# A nanobody against a Pseudomonas XRE family transcriptional regulator

Target: MEESTGNVYQDLGVGDAYEMQTKAEAVMKLAALMETAQMSGIEAAEKLEISLEKLEGMLRVRFRDIPSATISKYLNQISVKEA

Starting nanobody: QVQLQESGGGLVQPGGSLRLSCAASGDDLIVYNEGWYRQAPGHQRELVAVKRLLYPTKYTESVKGRFTISRDNARKMVYLQMNSLKPEDTAVYYCNAVGVNPFSPSDEEYDYWGQGTQVTVSS

Structure prediction before any mutation:
Amino acid sequence: MEESTGNVYQDLGVGDAYEMQTKAEAVMKLAALMETAQMSGIEAAEKLEISLEKLEGMLRVRFRDIPSATISKYLNQISVKEA
Amino acid sequence: QVQLQESGGGLVQPGGSLRLSCAASGDDLIVYNEGWYRQAPGHQRELVAVKRLLYPTKYTESVKGRFTISRDNARKMVYLQMNSLKPEDTAVYYCNAVGVNPFSPSDEEYDYWGQGTQVTVSS
């Protein structure tokens, strides 16, 4: 069915766009939380247990290959207050 | 689209103080660097102070201890508090912001500048 074949590429494009927007929203929130907490990149990277280089790449929107669930996990990790 | 507008420049005697303000408006970016540059007649534009998202705030050596950069996130304002001003601080001061739009399909870097505000320090 030509209709079914034509929709495959559109469905994939829509899914990718949604995934990318979810990541962008999470990264924006992450950057905002760092500023609100006056947290340096070094402190944030330590709290997330990732390299500063990985954090910088993610904040420079190099996150196409990073799952949205991973970025959401980082957002939750950065939000947790320490005892 | 980010627009930057400086204010607070003027004429001041040596030893005096000024506070420069930079108002930002427009789209939200992830901003890596934001701060102040200056250019005196016959000289190249030079960094004065920059807040950096991932690294400590940086000041050019000649202003350390005298100038302080700060940000008011609620008002989207960046400030440069300039104390103990000297004649060599005379210049046009420019606000600058560098960042990316995470909702863009490209990682194109955006580099925004204000129009400049004159600071003149003379006896």
């Amino acid at each position: 069915m030509e209709e079914s074949t034509g929709n495959v590429y559109q469905d994939l494009g829509v899914g990718d766009a949604y995934e990318m927007q979810t990541k962008a929203e999470a990264v924006m929130k992450l950057a905002a939380l760092m500023e609100t907490a006056q947290m340096s990149g070094i402190e944030a990277a330590e709290k997330l247990e990732i390299s500063l280089e990985k954090l910088e790449g993610m904040l420079r929107v190099r996150f196409r290959d990073i799952p949205s669930a991973t970025i959401s996990k980082y957002l939750n990790q950065i939000s947790v207050k320490e005892a | 689209q980010v627009q930057l507008q400086e204010s607070g420049g003027g004429l001041v005697q040596p030893g005096g103080s000024l506070r420069l303000s930079c108002a930002a408006s427009g789209d939200d970016l992830i901003v890596y660097n934001e701060g102040w540059y200056r250019q005196a007649p016959g000289h190249q534009r030079e960094l004065v102070a920059v807040k950096r998202l991932l690294y400590p705030t940086k000041y050019t050596e000649s202003v350390k201890g005298r100038f302080t950069i700060s940000r008011d996130n609620a008002r989207k304002m960046v400030y440069l508090q300039m104390n103990s001003l000297k004649p060599e601080d005379t210049a046009v001061y420019y606000c600058n912001a560098v960042g990316v739009n995470p909702f863009s399909p490209s990682d194109e870097e955006y580099d925004y500048w204000g129009q400049g505000t004159q600071v003149t320090v003379s006896s």

The starting design sits on a largely helical surface of the regulator. In CDR1, I30 rests on target V27 and M28, Y32 lies against target R60, and E34 is near the like-charged target E35. CDR2 meets target G41 and the helix running from target L52 to L59. In CDR3, P102 and F103 cover the patch around target A24 and M28, V100 touches target R60 and V61, and E109 forms a salt bridge with target R60.

All structures here are modeled, and every effect on binding is a prediction drawn from them. Numbering is sequential along each chain rather than by an antibody scheme. Edits are always in the binder, and target residues are marked as such.

## CDR2 and the helix around target E56

The first mutant combines L53H and Y55F. L53 rests on target L59, while Y55 touches target L52 and hydrogen-bonds to target E56. The pair is predicted to harm binding. The mutant cannot be placed reliably, so the cost of burying a polar ring cannot be separated from that of losing the tyrosine hydroxyl.

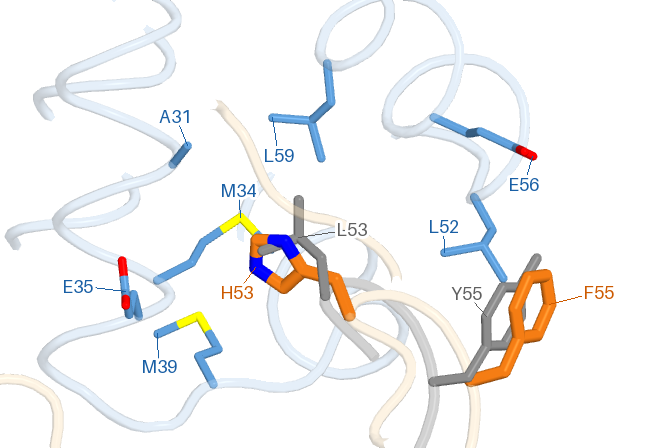
L53H and Y55F near target L52, E56 and L59, with old side chains gray, new ones orange and target residues blue. Here and below, any dashes link polar atoms that lie close in one sampled model; the text goes by what most predictions agree on, which may be fewer bonds.

L53Y alone replaces the leucine beside target L59. Against the running best, still the starting design, predicted binding is far worse. No dependable pose emerges, but the isolated edit suggests that a bulky ring fits poorly here.

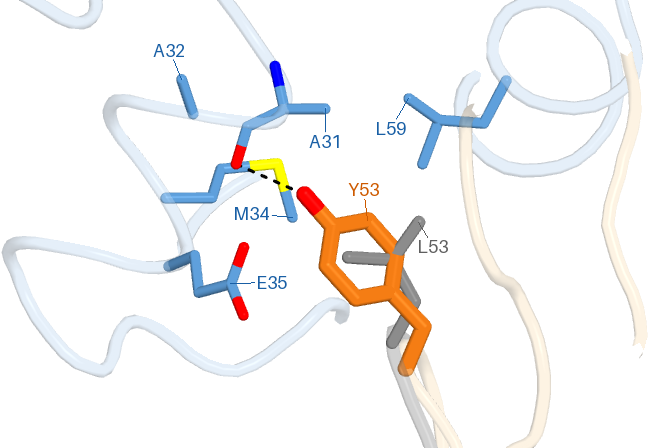
L53Y near target M34, E35 and L59.

L53F, L54F and P102G come together. L53 touches target L59, and P102 touches target A24 and M28. L54 lies on target L55, E56 and L59, with a backbone hydrogen bond to target G41. The modeled complex binds much less tightly, and its geometry is uncertain. Crowding in CDR2 and a looser CDR3 are both plausible causes.

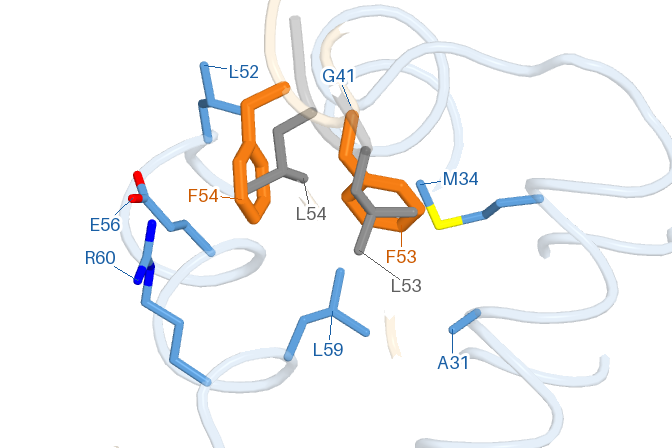
L53F and L54F near target G41, E56 and L59.

L29Y, L54M and Y55H alter a residue that grazes target M28, the leucine beside target G41 and the tyrosine bonded to target E56. Their introduction leaves predicted binding essentially unchanged. Y29 stays peripheral and H55 has no lasting contact. M54 keeps the backbone bond and spreads over target G41, L52, L55 and E56, while framework R71 reaches target E35. These contacts may offset the missing tyrosine. The starting design is retained.

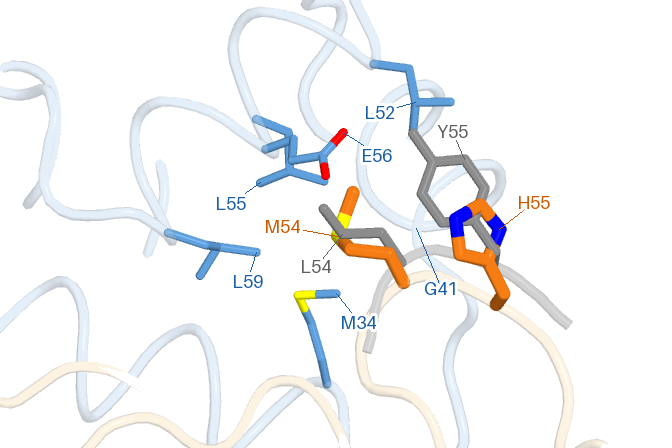
L54M and Y55H near target G41, L52, L55 and E56.

## CDR1 and its neighboring loops

D28N, Y32L and S106F change an aspartate skimming target M28, the tyrosine against target R60 and a serine with no stable partner. The predicted interaction benefits, and all three edits enter the running best. The edited positions keep much the same contacts, while framework N73 gains a hydrogen bond to the backbone of target E35 and L53 leaves target L59. A small shift in pose may contribute, but no single edit can be credited.

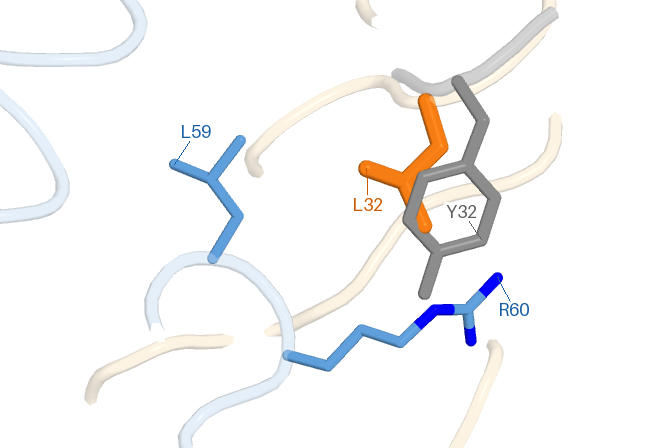
Y32L beside target L59 and R60.

N28D restores the aspartate near target M28, and Y55R replaces the ring that lies on target L52 and bonds to target E56. Together they are predicted to be harmful. D28 remains marginal, R55 forms no persistent contact despite the nearby glutamate, and V100 loses target R60. Either the lost ring or the restored charge could be responsible.

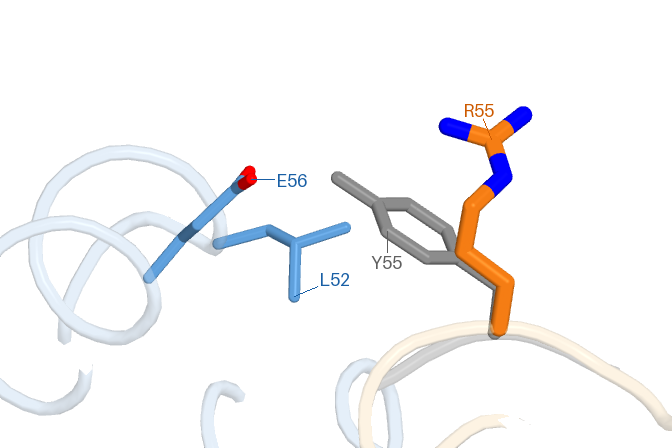
Y55R beside target L52 and E56.

I30T, L53E and F103L affect all three loops. I30 covers target V27, M28 and A31, L53 now rests on target M34, and F103 spans target Q21, A24, E25 and M28. Relative to the running best, the prediction is far worse, with no trustworthy arrangement of the chains. The edits reduce hydrophobic surface and may put an acid near target E35, and any of these changes could matter.

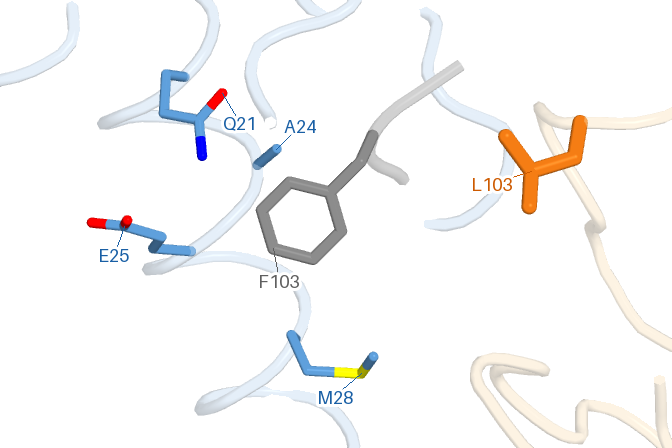
F103L near target Q21, A24, E25 and M28, with the mutant laid onto the earlier design's pose.

L32F and V98R replace the leucine against target R60 and a valine without a regular target partner. This complex is predicted to bind more tightly and becomes the running best. F32 reaches target L59 as well as R60, while L54 gives up target L59 and R98 makes no sustained contact. The ring plausibly bridges the leucine and the arginine's long side chain, although an indirect effect of R98 remains possible.

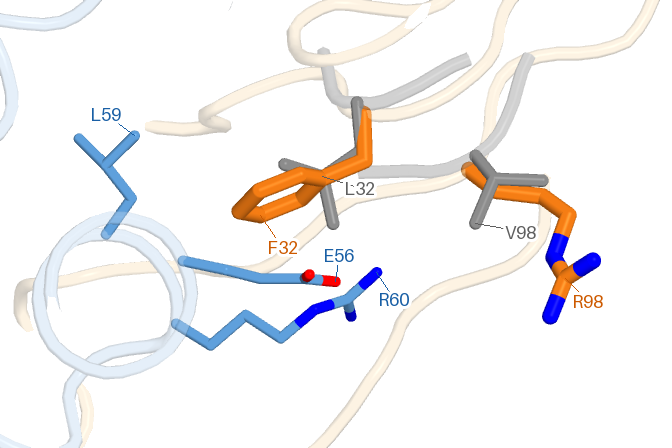
L32F and V98R, shown with target E56, L59 and R60.

N28D, F32L and F106S change residues that respectively brush target M28, cover target L59 and R60, and brush target L12. With them, modeled binding is weakened. L32 retains only target R60, S106 loses touch with the target, and D28 stays at the edge. L54 regains target L59 and P102 reaches target F63, evidently without compensating. The result fits a useful ring at position 32 but does not isolate it.

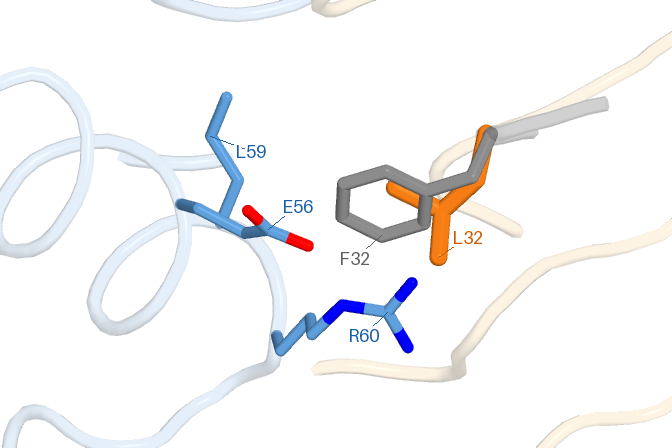
F32L beside target L59 and R60.

## The patch around target M28 and the CDR2 contacts

I30L, V100R and P102L alter the isoleucine on target V27, M28 and A31, the valine on target R60 and V61, and the proline on target A24 and M28. That proline's backbone also hydrogen-bonds to target Y9. The predicted interaction suffers greatly. L30 trades target V27 for L59, R100 keeps only target V61, and L102 loses target A24 and Y9. The salt bridge from D107 to target R62 also disappears. Altered loop shape and a positive charge near the target's arginines are both candidate explanations.

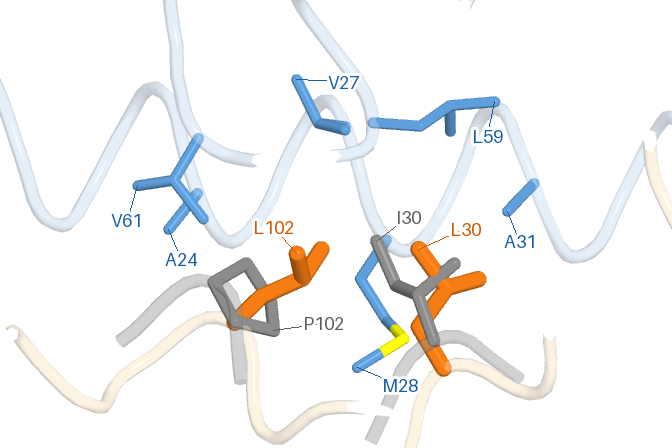
I30L and P102L near target A24, V27, M28 and A31.

I30V, L54V and P102A trim the residues lying on target V27, M28 and A31, on target G41 and E56, and on target A24 and M28, respectively. The combination is predicted to be very harmful. V30 makes only glancing contacts, V54 touches target L52 and E56 but loses the backbone bond to G41, and A102 keeps only target M28. The smaller side chains probably leave the surface underfilled.

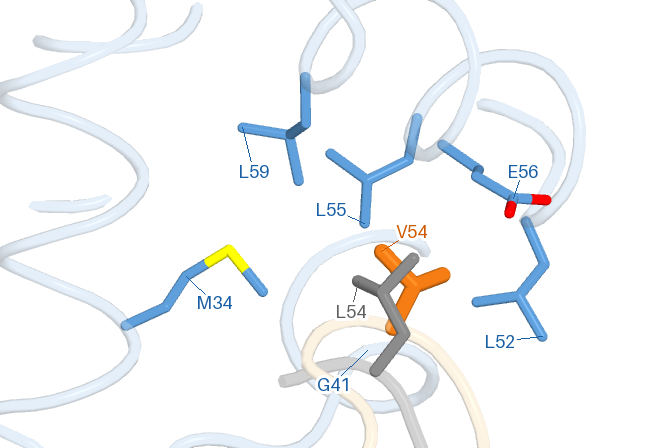
L54V near target G41, L52 and E56.

Y55L, P102L and F103Y replace the tyrosine at target L52 and E56 and both residues covering target A24 and M28. Compared with the running best, computed binding is far worse. L55 disengages, L102 keeps its side-chain contacts but loses the bond to target Y9, and Y103 leaves its patch and merely grazes target V8. The added hydroxyl or the missing proline may displace the CDR3 tip.

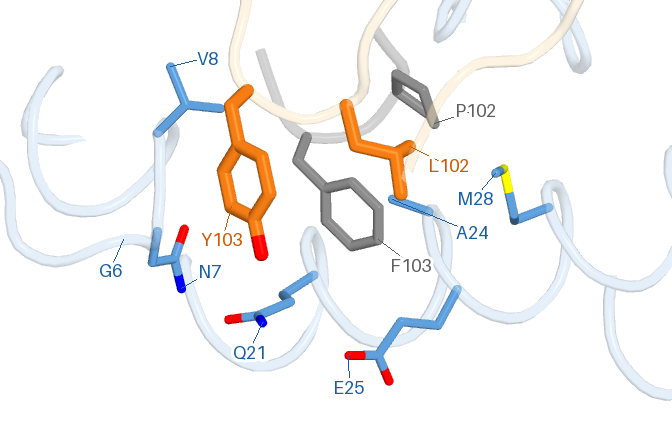
P102L and F103Y near target V8, A24, E25 and M28.

L53N and D107Y remove a leucine now resting on target M34 and E35 and the aspartate paired with target R62. The complex is expected to bind much less tightly. N53 only skims its surroundings, Y107 lies on target V61 without replacing the salt bridge, and F103 loses target M28. A short polar side chain at position 53 probably fills the space poorly, though the second edit confounds this reading.

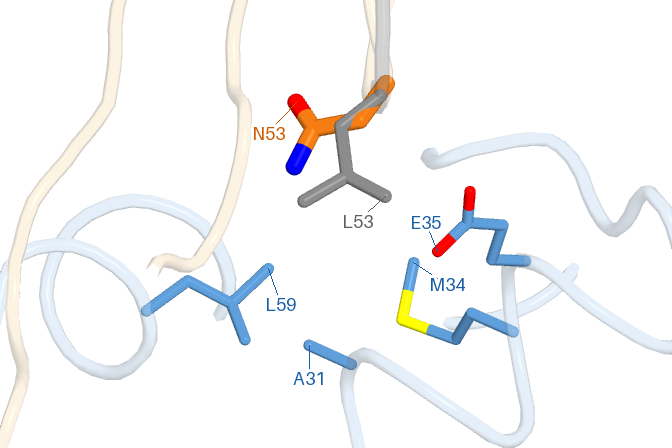
L53N near target A31, M34, E35 and L59.

Y55P alone replaces the tyrosine that touches target L52 and bonds to target E56. Its introduction sharply weakens predicted binding, and the model finds no convincing pose. Beyond removing the ring, proline restricts the backbone and may distort the adjacent link between L54 and target G41.

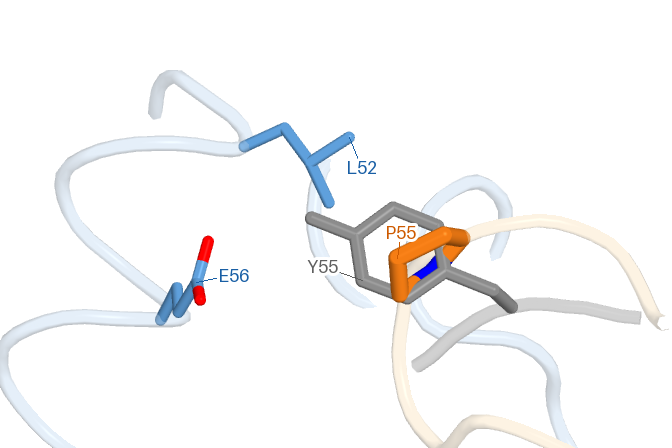
Y55P beside target L52 and E56.

## The CDR3 rim and the region around target E35

S104D changes a serine whose backbone hydrogen-bonds to target Y9. The predicted interaction is essentially unaffected, and the edit is not kept. D104 has no consistent partner, V100 loses target R60, and the D107 salt bridge is lost, while Y55 lies closer against target E56. These rim contacts appear to be dispensable.

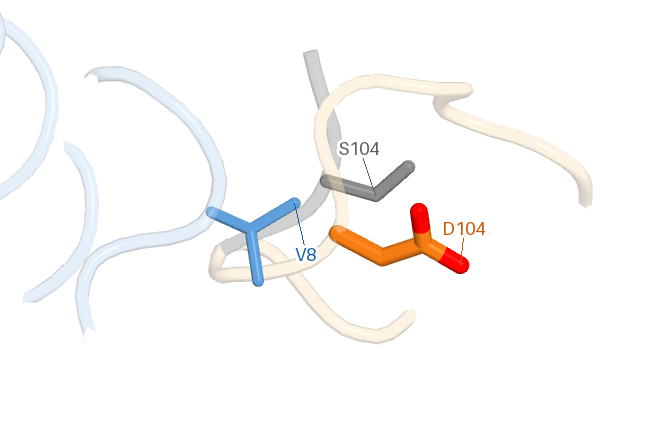
S104D near target V8.

L54M, N101A and D107E change the leucine on target G41 and E56, an asparagine grazing target V61 and the aspartate paired with target R62. For predicted binding the set is inconsequential, and it is not carried forward. M54 again preserves the backbone bond and adds target L52 and L55, and L53 also bonds to the backbone of target G41. A101 makes no lasting contact, and E107 only brushes target V61. Gains in CDR2 may balance the lost salt bridge.

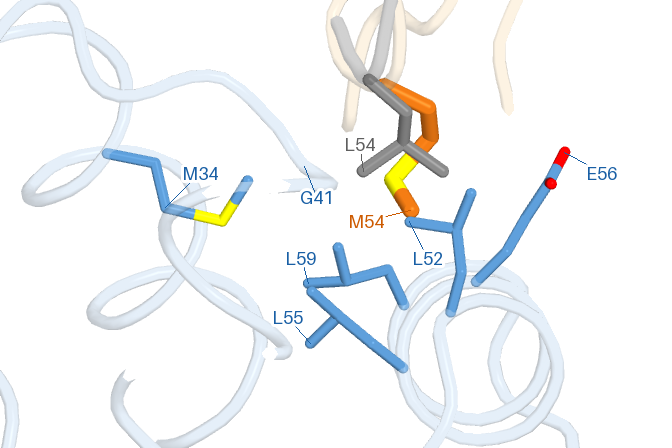
L54M near target G41, L52, L55 and E56.

N28K and L53K place lysines at the edge near target M28 and at the position resting on target M34 and E35. Set against the running best, the prediction is equivalent, so neither is adopted. K28 stays peripheral. K53 lies along target A31, hydrogen-bonds to its backbone and forms a salt bridge with target E35. Lysine's flexible carbon chain may stand in for leucine while its charge finds a partner, a combination the other replacements here lack.

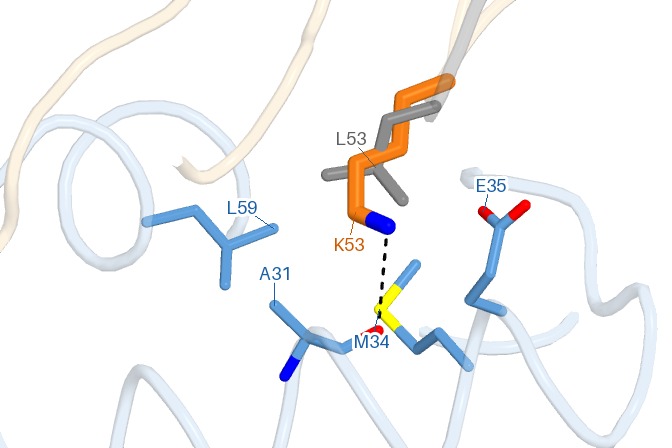
L53K near target A31, M34 and E35.

P105F alone replaces a proline touching target Y9, L12 and V14. The modeled complex binds more tightly, and this mutant becomes the running best. F105 lies against target L12 and M20, D107 settles against target R62, and V100 loses target R60. The larger ring probably buries more of the hydrophobic surface formed by the leucine and methionine.

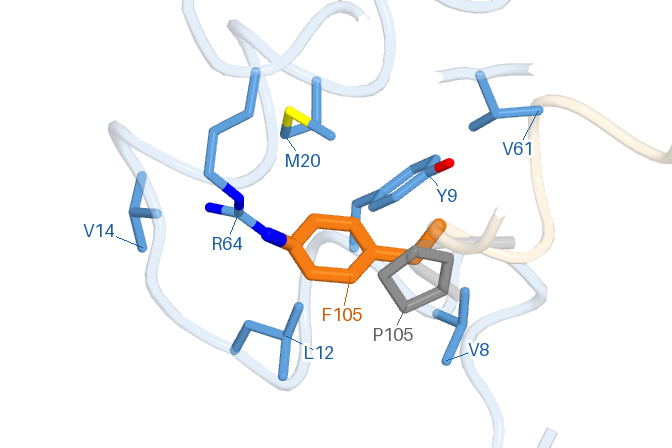
P105F near target Y9, L12, V14 and M20.

N28S, F32H and F106W change residues that respectively graze target M28, cover target L59 and R60, and graze target V61. When they are introduced, predicted binding is left about the same, and the running best stands. S28 touches target M28 more closely and W106 remains marginal. H32 keeps both of the phenylalanine's partners and adds a hydrogen bond to the backbone of target L59, suggesting that another flat ring can serve here.

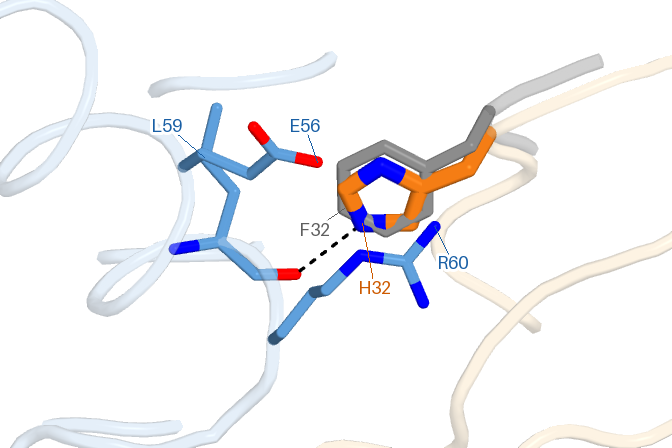
F32H beside target L59 and R60.

## The assembled interface

The overall best is the P105F mutant, which differs from the start by D28N, Y32F, V98R, P105F and S106F. Its predicted binding is far better than that of the starting design, and its interface is modeled with confidence.

Final nanobody: QVQLQESGGGLVQPGGSLRLSCAASGDNLIVFNEGWYRQAPGHQRELVAVKRLLYPTKYTESVKGRFTISRDNARKMVYLQMNSLKPEDTAVYYCNARGVNPFSFFDEEYDYWGQGTQVTVSS

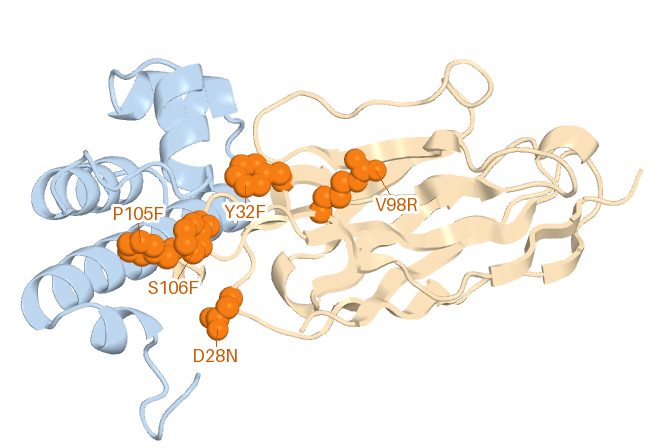
The final complex, with the target pale blue, the binder pale orange and side chains that differ from the start as orange spheres.

The predictions favor well-fitted hydrophobic side chains across the target's helices. Binder I30, P102 and F103 cover the patch around target A24, V27 and M28, and are best retained, although they were changed only in combinations. Phenylalanine at binder position 105, against target L12 and M20, is the one gain traced to a single edit. Position 32 appears to prefer phenylalanine or histidine over leucine against target L59 and R60.

In CDR2, the models favor leucine at position 53, or lysine paired with target E35, and leucine or methionine at 54 with the backbone bond to target G41 intact. Tyrosine suits position 55 beside target L52 and E56, though histidine is tolerated in a mutant carrying M54. Polar contacts complete the interface: binder R71 and N73 meet target E35, E109 pairs with target R60, and D107 forms an apparently dispensable salt bridge with target R62.

The predictions argue most directly against tyrosine at binder position 53 and proline at 55. With less certainty, because the edits came in groups, they also disfavor other rings, asparagine or glutamate at 53, smaller side chains at 30 and 54, aspartate at 28, and replacing P102 or F103.